Student: The target is a DUF1801 domain-containing protein from Acidobacteriota.

Its sequence: MRPTDWTLRPLDDELGEALRAELLAWPGVKSRPMMGCLAFFRKKNFLGAYVNRNLPKEKPEWLNRPDEPTFVWVRLRPDDAARAMHVPWLRKCRLAFAGWVEIPLDSRKMLEEAVRWFGRAYERAAPPARKRAPKRSRKRLCKRPRKRARKKF

The starting minibinder: GDVAESYRLDRASRKAKTAKEVKIVKRGAKRLLRKLEKMPDTESEEKNFERALIIFNLRYLIRKAKRMLKELQ

The two are predicted to dock like this:
Amino acid sequence: MRPTDWTLRPLDDELGEALRAELLAWPGVKSRPMMGCLAFFRKKNFLGAYVNRNLPKEKPEWLNRPDEPTFVWVRLRPDDAARAMHVPWLRKCRLAFAGWVEIPLDSRKMLEEAVRWFGRAYERAAPPARKRAPKRSRKRLCKRPRKRARKKF
Amino acid sequence: GDVAESYRLDRASRKAKTAKEVKIVKRGAKRLLRKLEKMPDTESEEKNFERALIIFNLRYLIRKAKRMLKELQ
Repeated sequence: MRPTDWTLRPLDDELGEALRAELLAWPGVKSRPMMGCLAFFRKKNFLGAYVNRNLPKEKPEWLNRPDEPTFVWVRLRPDDAARAMHVPWLRKCRLAFAGWVEIPLDSRKMLEEAVRWFGRAYERAAPPARKRAPKRSRKRLCKRPRKRARKKF
Repeated sequence: GDVAESYRLDRASRKAKTAKEVKIVKRGAKRLLRKLEKMPDTESEEKNFERALIIFNLRYLIRKAKRMLKELQ
């Protein structure tokens, strides 16, 4: 079967399937199997990856942890990653990339946690040319109009 | 390509029984690792992530080979 495309097959992991379904519903999100991971992208920008035991059997030996729960990696902005490191059950990604965090996917609460962090990754991966209206509503429009400073400089 | 070579080296590492076989795997892993570490990140974050996985696998294989050579004397 040419396409052992993980996006076409149910995962043998209820929480992983729920995560995949949630993320793929987000605008512009796609997934791709990569060396024992299911990688998620917003257009061409990497969001993170999902690792479980039911992915293709040819995994690198160092990645195969049969006594470990399924987990995800999430790529975050530096400030979000620093904040994540204050959460006791989040860890630095074992690949040691800056801004990546590792989240166990072993309960519904952890699924919700992972979805929240993927939301931050999604915002990081936003196209740079877009205007960000949600920032204003999140801050309650406490932003002063500093456009005057840019114009006059 | 580089993914296939990484998997080939991983399989060879699992099958290696003699010091000679382990040294061959170690050399192959070092050669591919040097190639990949010289490459800059690209605009394709997908390719960058793939390369990262390969690099970590190669580093693991080299550490394993060093350990095996000490045991095989």

Tutor: All structures and effects on binding here are computed, so treat them as plausible estimates rather than measurements.

Student: What does E45L+N57Y do to predicted affinity? Binder E45 touches target N45 and F46, hydrogen-bonds to the F46 backbone and forms salt bridges with R75 and R124. Binder N57 touches target P60 and W62.

Tutor: It sharply reduces predicted affinity. No reliable bound arrangement emerges, so new contacts are unknown. Leucine cannot make glutamate's polar bonds, a plausible cause, though either edit could contribute.

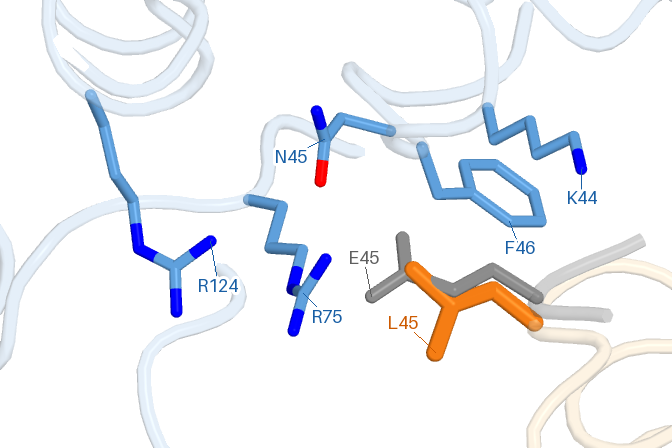
E45L near target F46, R75 and R124, with the old side chain gray, the new one orange and target residues blue. The close-ups each come from a single predicted structure, whose polar contacts are dashed; the text goes by what most predictions agree on, which may be fewer bonds.

Student: Can Y7G+E46D be regarded as beneficial? Binder Y7 touches target M35, E58 and K59, while binder E46 lies against target R32, M34 and F41, pairing with R32's charge.

Tutor: No, it is predicted to be detrimental. G7 makes no lasting contact, and D46 keeps target R32 and F41 but loses M34. Salt bridges to target E58 and R124 also disappear. Shorter side chains probably cover less surface, and glycine may loosen the first helix.

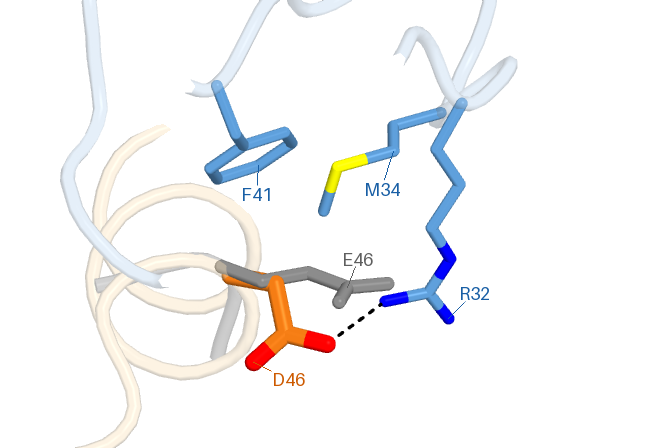
E46D beside target R32, M34 and F41.

Student: Is binding preserved with L53V+N57Y? In the binder's third helix, L53 rests on target M35, C37, W62 and W73, and N57 on target P60 and W62.

Tutor: Yes, predicted binding is essentially preserved, and the start remains the running best. V53 touches target M35 and L95, and Y57 touches target W62, so new packing may offset what is lost. Tolerance of N57Y here points to E45L behind the earlier drop.

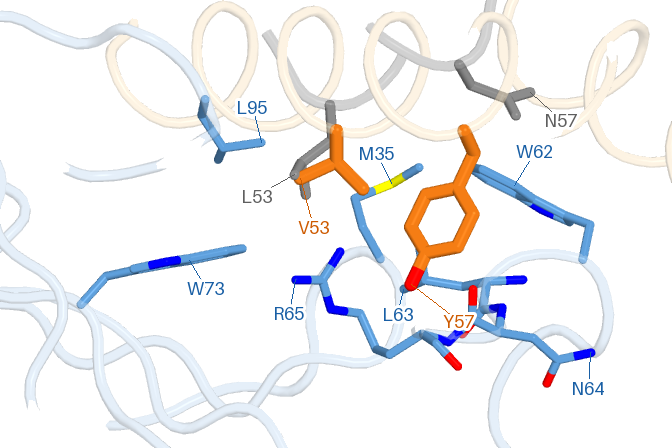
L53V+N57Y among target M35, W62, W73 and L95.

Student: What does Y7V+F49Y do? Binder Y7 meets target M35, E58 and K59, and binder F49 sits among target M34, C37, A39, F46, A49, W73 and W100.

Tutor: It lowers predicted affinity. V7 has no stable partner, and Y49 retains only target F46 and W100. This largely nonpolar pocket may accommodate a hydroxyl poorly, although losing Y7 could also matter.

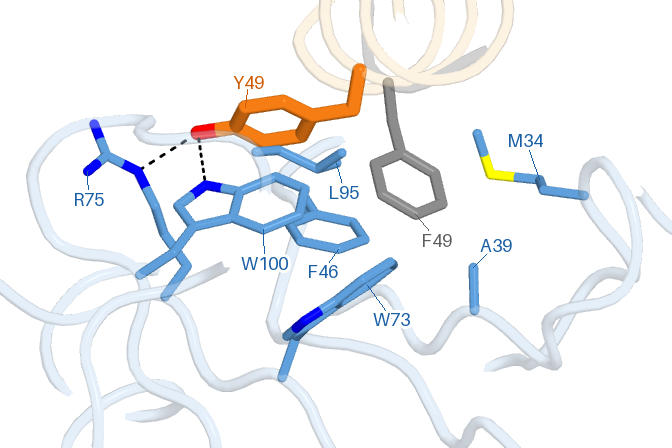
F49Y among target M34, F46, W73 and W100.

Student: Does F49Y+L53V help? Binder F49 fills that pocket, with L53 alongside on target M35, C37, W62 and W73.

Tutor: No, modelled binding weakens. Y49 loses target C37 and A39, and V53 touches only target M35. Both candidates containing F49Y fare worse, suggesting the pocket prefers phenylalanine.

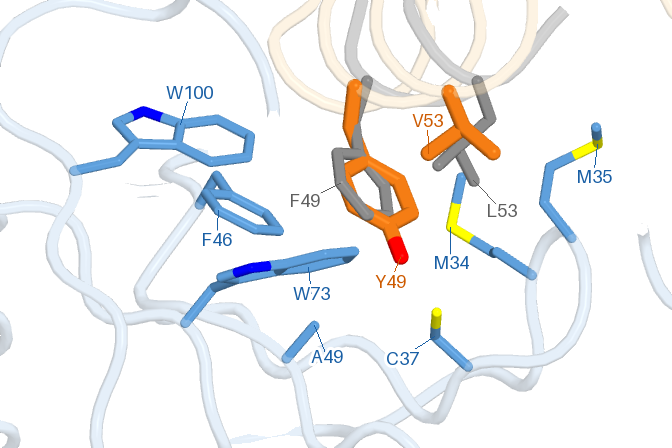
F49Y+L53V near target M35, C37, F46 and W73.

Student: Does binding hold up with R14N+K64Y? Binder R14 hydrogen-bonds to the backbone of target K59, and binder K64 forms a salt bridge with target E61.

Tutor: No, it is predicted to fall. Neither replacement keeps a steady contact, the binder shifts, and its Y7 comes off the target. The long, positive side chains may help hold the binder against this loop.

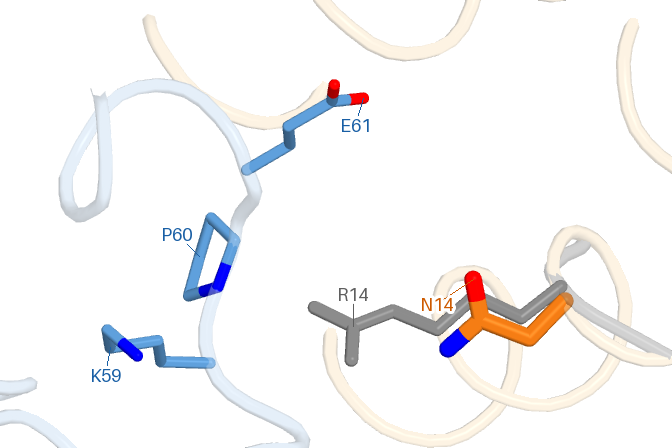
R14N beside target K59, P60 and E61.

Student: How does E45V+F49Y affect affinity? Binder E45 bonds to target R75, R124 and the F46 backbone, and binder F49 occupies the nonpolar pocket.

Tutor: Predicted affinity drops steeply, leaving no trustworthy placement to inspect. The other F49Y candidates suffer less, so I suspect the loss of glutamate's polar anchoring.

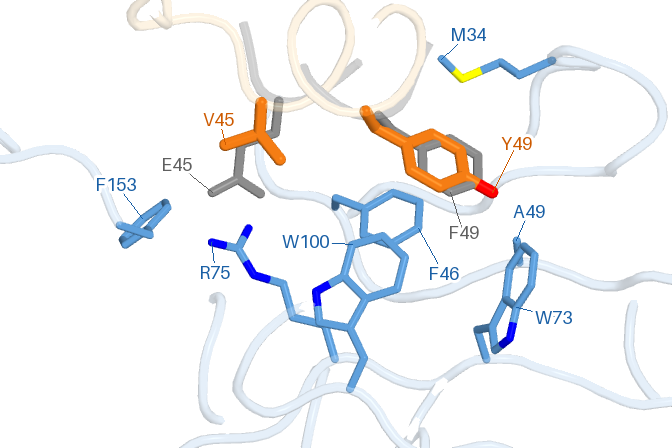
E45V+F49Y with target F46, W73, R75 and W100.

Student: Is N57K+Y60H beneficial? Binder N57 touches target P60 and W62. Binder Y60 lies against target E61 and W62, hydrogen-bonding to E61.

Tutor: Yes, predicted binding improves, and both edits enter the running best. K57 touches target W62, while H60 keeps both neighbours without the hydrogen bond. Binder F56 gains target L63, though binder Y7 loses its contacts. Lysine may suit the tryptophan ring and nearby negative charge, or the compact histidine may fit better; their effects cannot be separated.

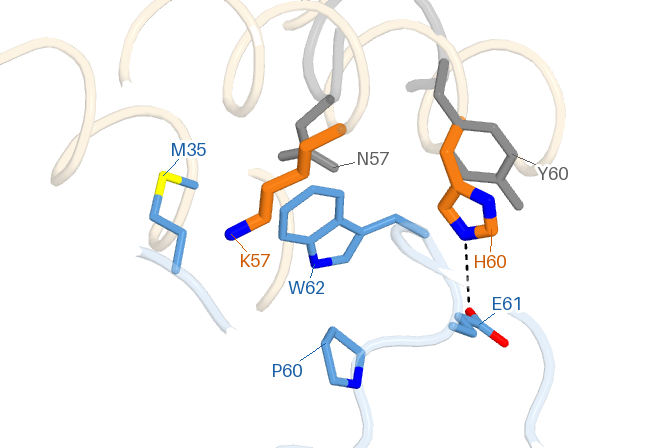
N57K+Y60H beside target P60, E61 and W62.

Student: Is binding preserved when that design takes S6Q+K57Q? Binder S6 grazes target M35, and binder K57 leans on target W62.

Tutor: No, computed binding is reduced. Q6 settles against target M35, but Q57 only brushes target M35, P60 and W62, and binder F56 loses target L63. Looser packing around W62 may outweigh the gain.

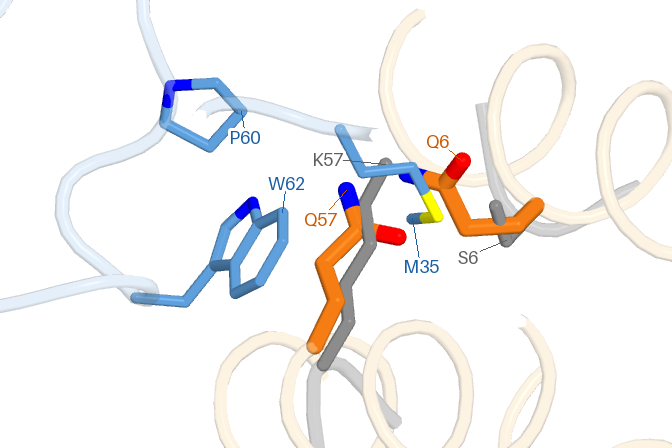
S6Q+K57Q near target M35, P60 and W62.

Student: What does I54F+F56E do? Binder I54 touches target M35, and binder F56 spans target W62, L63, R94 and L95.

Tutor: It reduces expected affinity. F54 still meets target M35, while E56 keeps only target W62 and L95. A charged carboxylate is probably a poor substitute for a ring on this mostly hydrophobic patch, though I54F may share the cost.

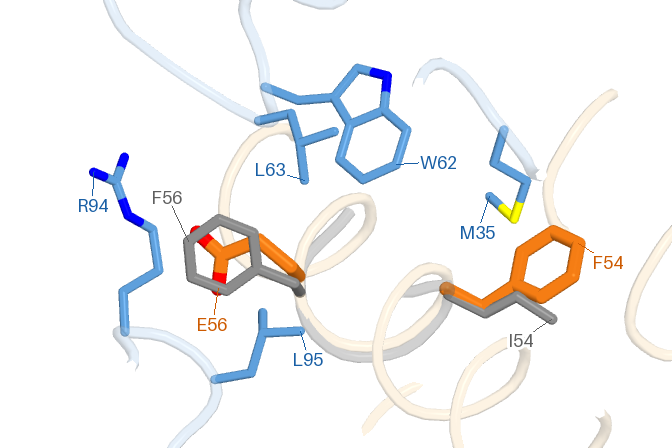
I54F+F56E with target M35, W62, R94 and L95.

Student: Can E50Q+R59K be considered helpful? Binder E50 only skims target M34 and M35, and binder R59 has no consistent target contact.

Tutor: Yes, it is predicted to help, and both edits join the running best. Binder Q50 and L53 now rest against target M34. A neutral amide may sit beside methionine more comfortably than a charge does. Binder K59 still lacks a steady partner, so contacts do not explain any part it plays.

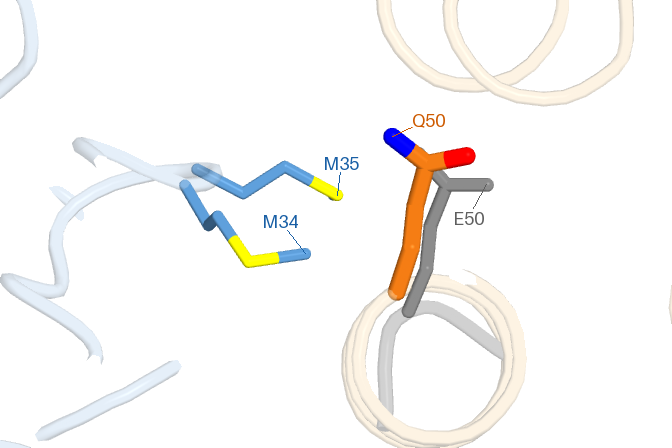
E50Q beside target M34 and M35.

Student: Is binding maintained with E45D+F56L? Binder E45 touches target N45 and bonds to R75 and the F46 backbone. Binder F56 now covers target W62, R94 and L95.

Tutor: No, predicted binding declines. D45 keeps both bonds but loses target N45, and binder Q50 loses target M34. L56 retains its neighbours and adds target L63. Aspartate's shorter reach or leucine's smaller surface could be responsible.

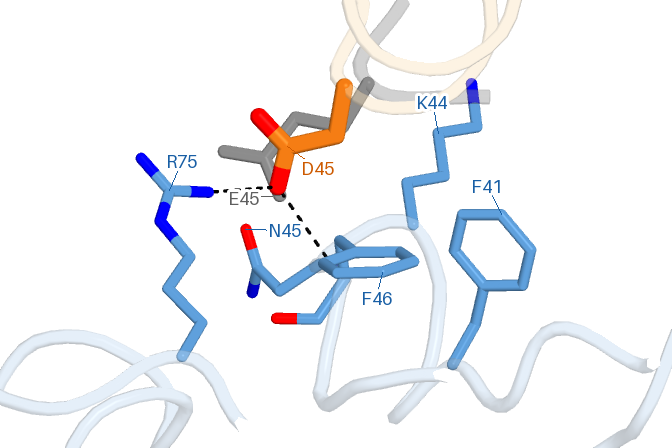
E45D near target N45, F46 and R75.

Student: What happens with F49I+I54Y? Binder F49 fills the nonpolar pocket, and binder I54 touches target M35.

Tutor: Predicted affinity falls greatly. I49 reaches only target M34, F46 and W100, and binder L53 loses target C37, while Y54 keeps target M35. Branched isoleucine probably cannot fill the space a phenyl ring does, although that edit is not isolated.

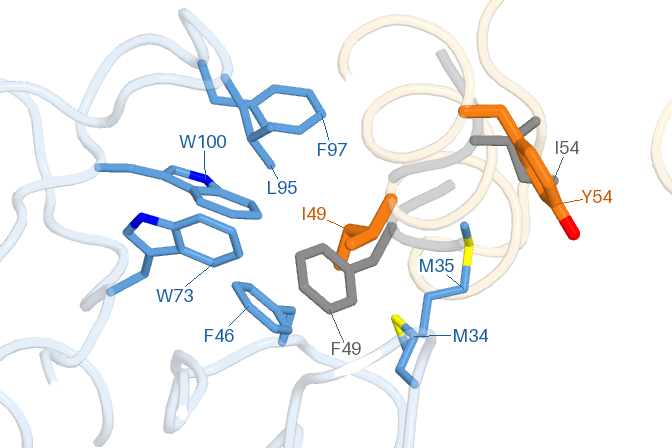
F49I+I54Y among target M34, M35, F46 and W100.

Student: Is E45L+K64Y advantageous? Binder E45 bonds to target R75 and the F46 backbone, and binder K64 pairs with target E61.

Tutor: No, it is strongly detrimental to modelled binding, and the binder's position becomes too uncertain to read contacts. Every candidate with a hydrophobic residue at binder position 45 behaves this way, supporting its role as a polar anchor.

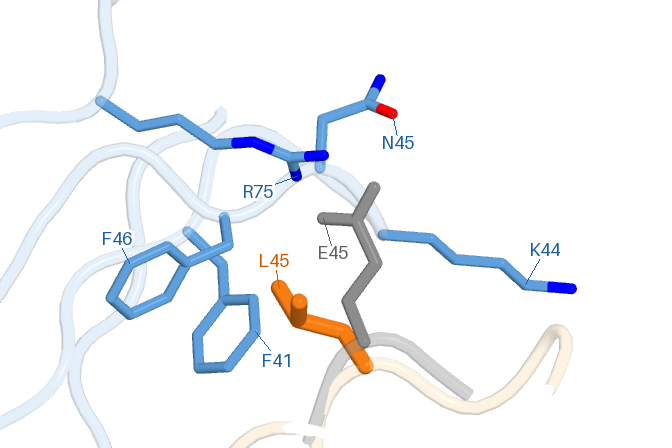
E45L with target N45, F46 and R75.

Student: Is binding preserved with E46T+L53F? Binder E46 touches target R32, M34 and F41. Binder L53 meets target M34, M35, C37, W62 and W73.

Tutor: No, it is predicted to be much weaker. T46 hydrogen-bonds to target R32 but loses F41, and F53 trades target M34 for L63. Binder F49 also loses target C37, A39 and A49. The bulkier ring, one helical turn away, may lever F49 partly out of its pocket.

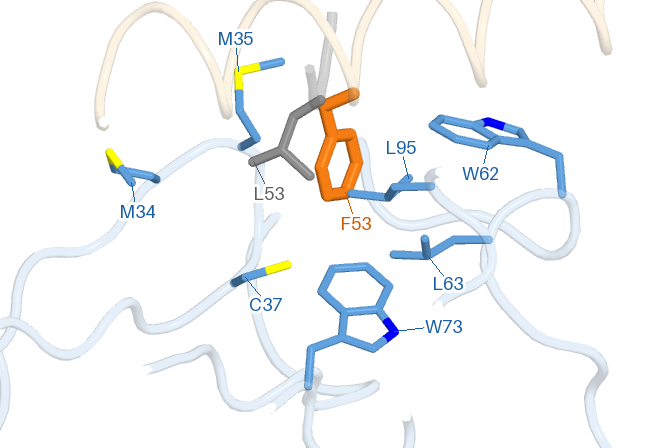
L53F among target M35, C37, W62 and W73.

Student: What does A52M+K57W do? Binder A52 touches target F97, and binder K57 touches target W62.

Tutor: It greatly lowers computed affinity. Both contacts persist and W57 adds target M35, but binder F49 loses target C37. Extra bulk may disturb how the helix sits, though the contacts hardly explain so large a drop.

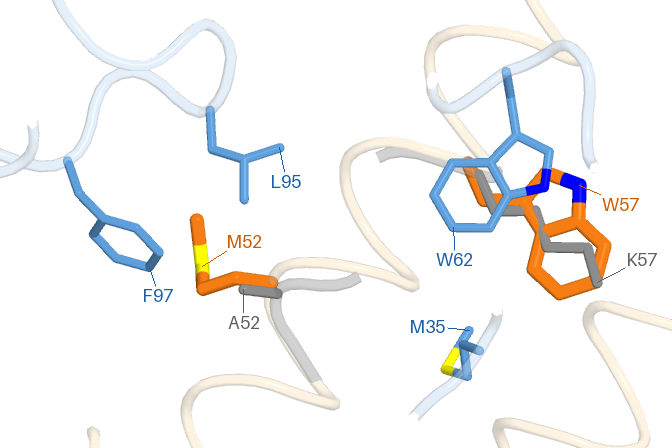
A52M+K57W near target M35, W62 and F97.

Student: Does E46G+K64Y benefit engagement? Binder E46 lies against target R32, M34 and F41, and binder K64 pairs with target E61.

Tutor: No, it is predicted to hurt. G46 scarcely reaches its neighbours, Y64 has no lasting contact, and binder H60 loses target E61. Lost packing and the missing salt bridge may both contribute.

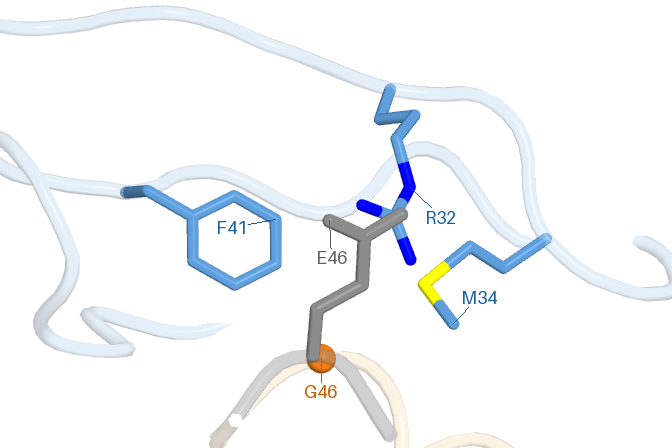
E46G beside target R32, M34 and F41.

Student: Is binding retained with S6M+H60W? Binder S6 brushes target M35, and binder H60 rests on target E61 and W62.

Tutor: No, expected binding is reduced. Both replacements keep similar contacts, but the salt bridge from binder K64 to target E61 disappears. The larger tryptophan may interfere with that pairing.

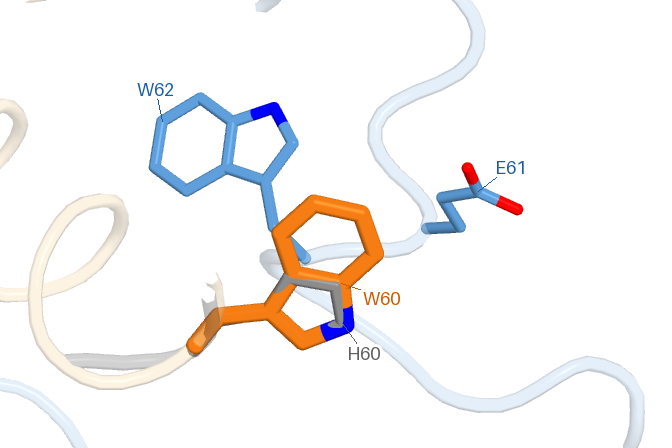
H60W beside target E61 and W62.

Student: Which design is best overall?

Tutor: The one carrying E50Q+N57K+R59K+Y60H. It is predicted to bind far better than the start, with a confidently modelled interface.

Its sequence: GDVAESYRLDRASRKAKTAKEVKIVKRGAKRLLRKLEKMPDTESEEKNFQRALIIFKLKHLIRKAKRMLKELQ

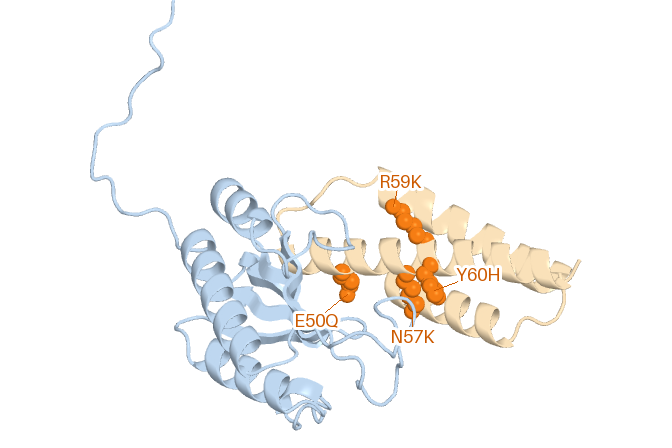
The final complex, with the target pale blue, the binder pale orange and side chains that differ from the start as orange spheres.

Student: What does this target want from a binder?

Tutor: The predictions favor an interface carried by the binder's third helix, though paired edits make each individual preference an inference. At one end, they favor glutamate at binder position 45, bonding to target R75 and the F46 backbone, and a side chain with glutamate's reach at binder position 46. In the middle, they favor binder F49 in the nonpolar pocket, supported by small A52, aliphatic L53 and I54, aromatic F56, and neutral Q50 beside target M34. At the other end, they favor binder K57 and compact H60 against target W62, with binder K64 paired to target E61.

They disfavor hydrophobic replacements for binder E45, tyrosine or isoleucine at 49, shortening 46, a negative charge at 56 and tyrosine at 64. They also argue against added bulk that costs binder F49 its pocket contacts or K64 its salt bridge.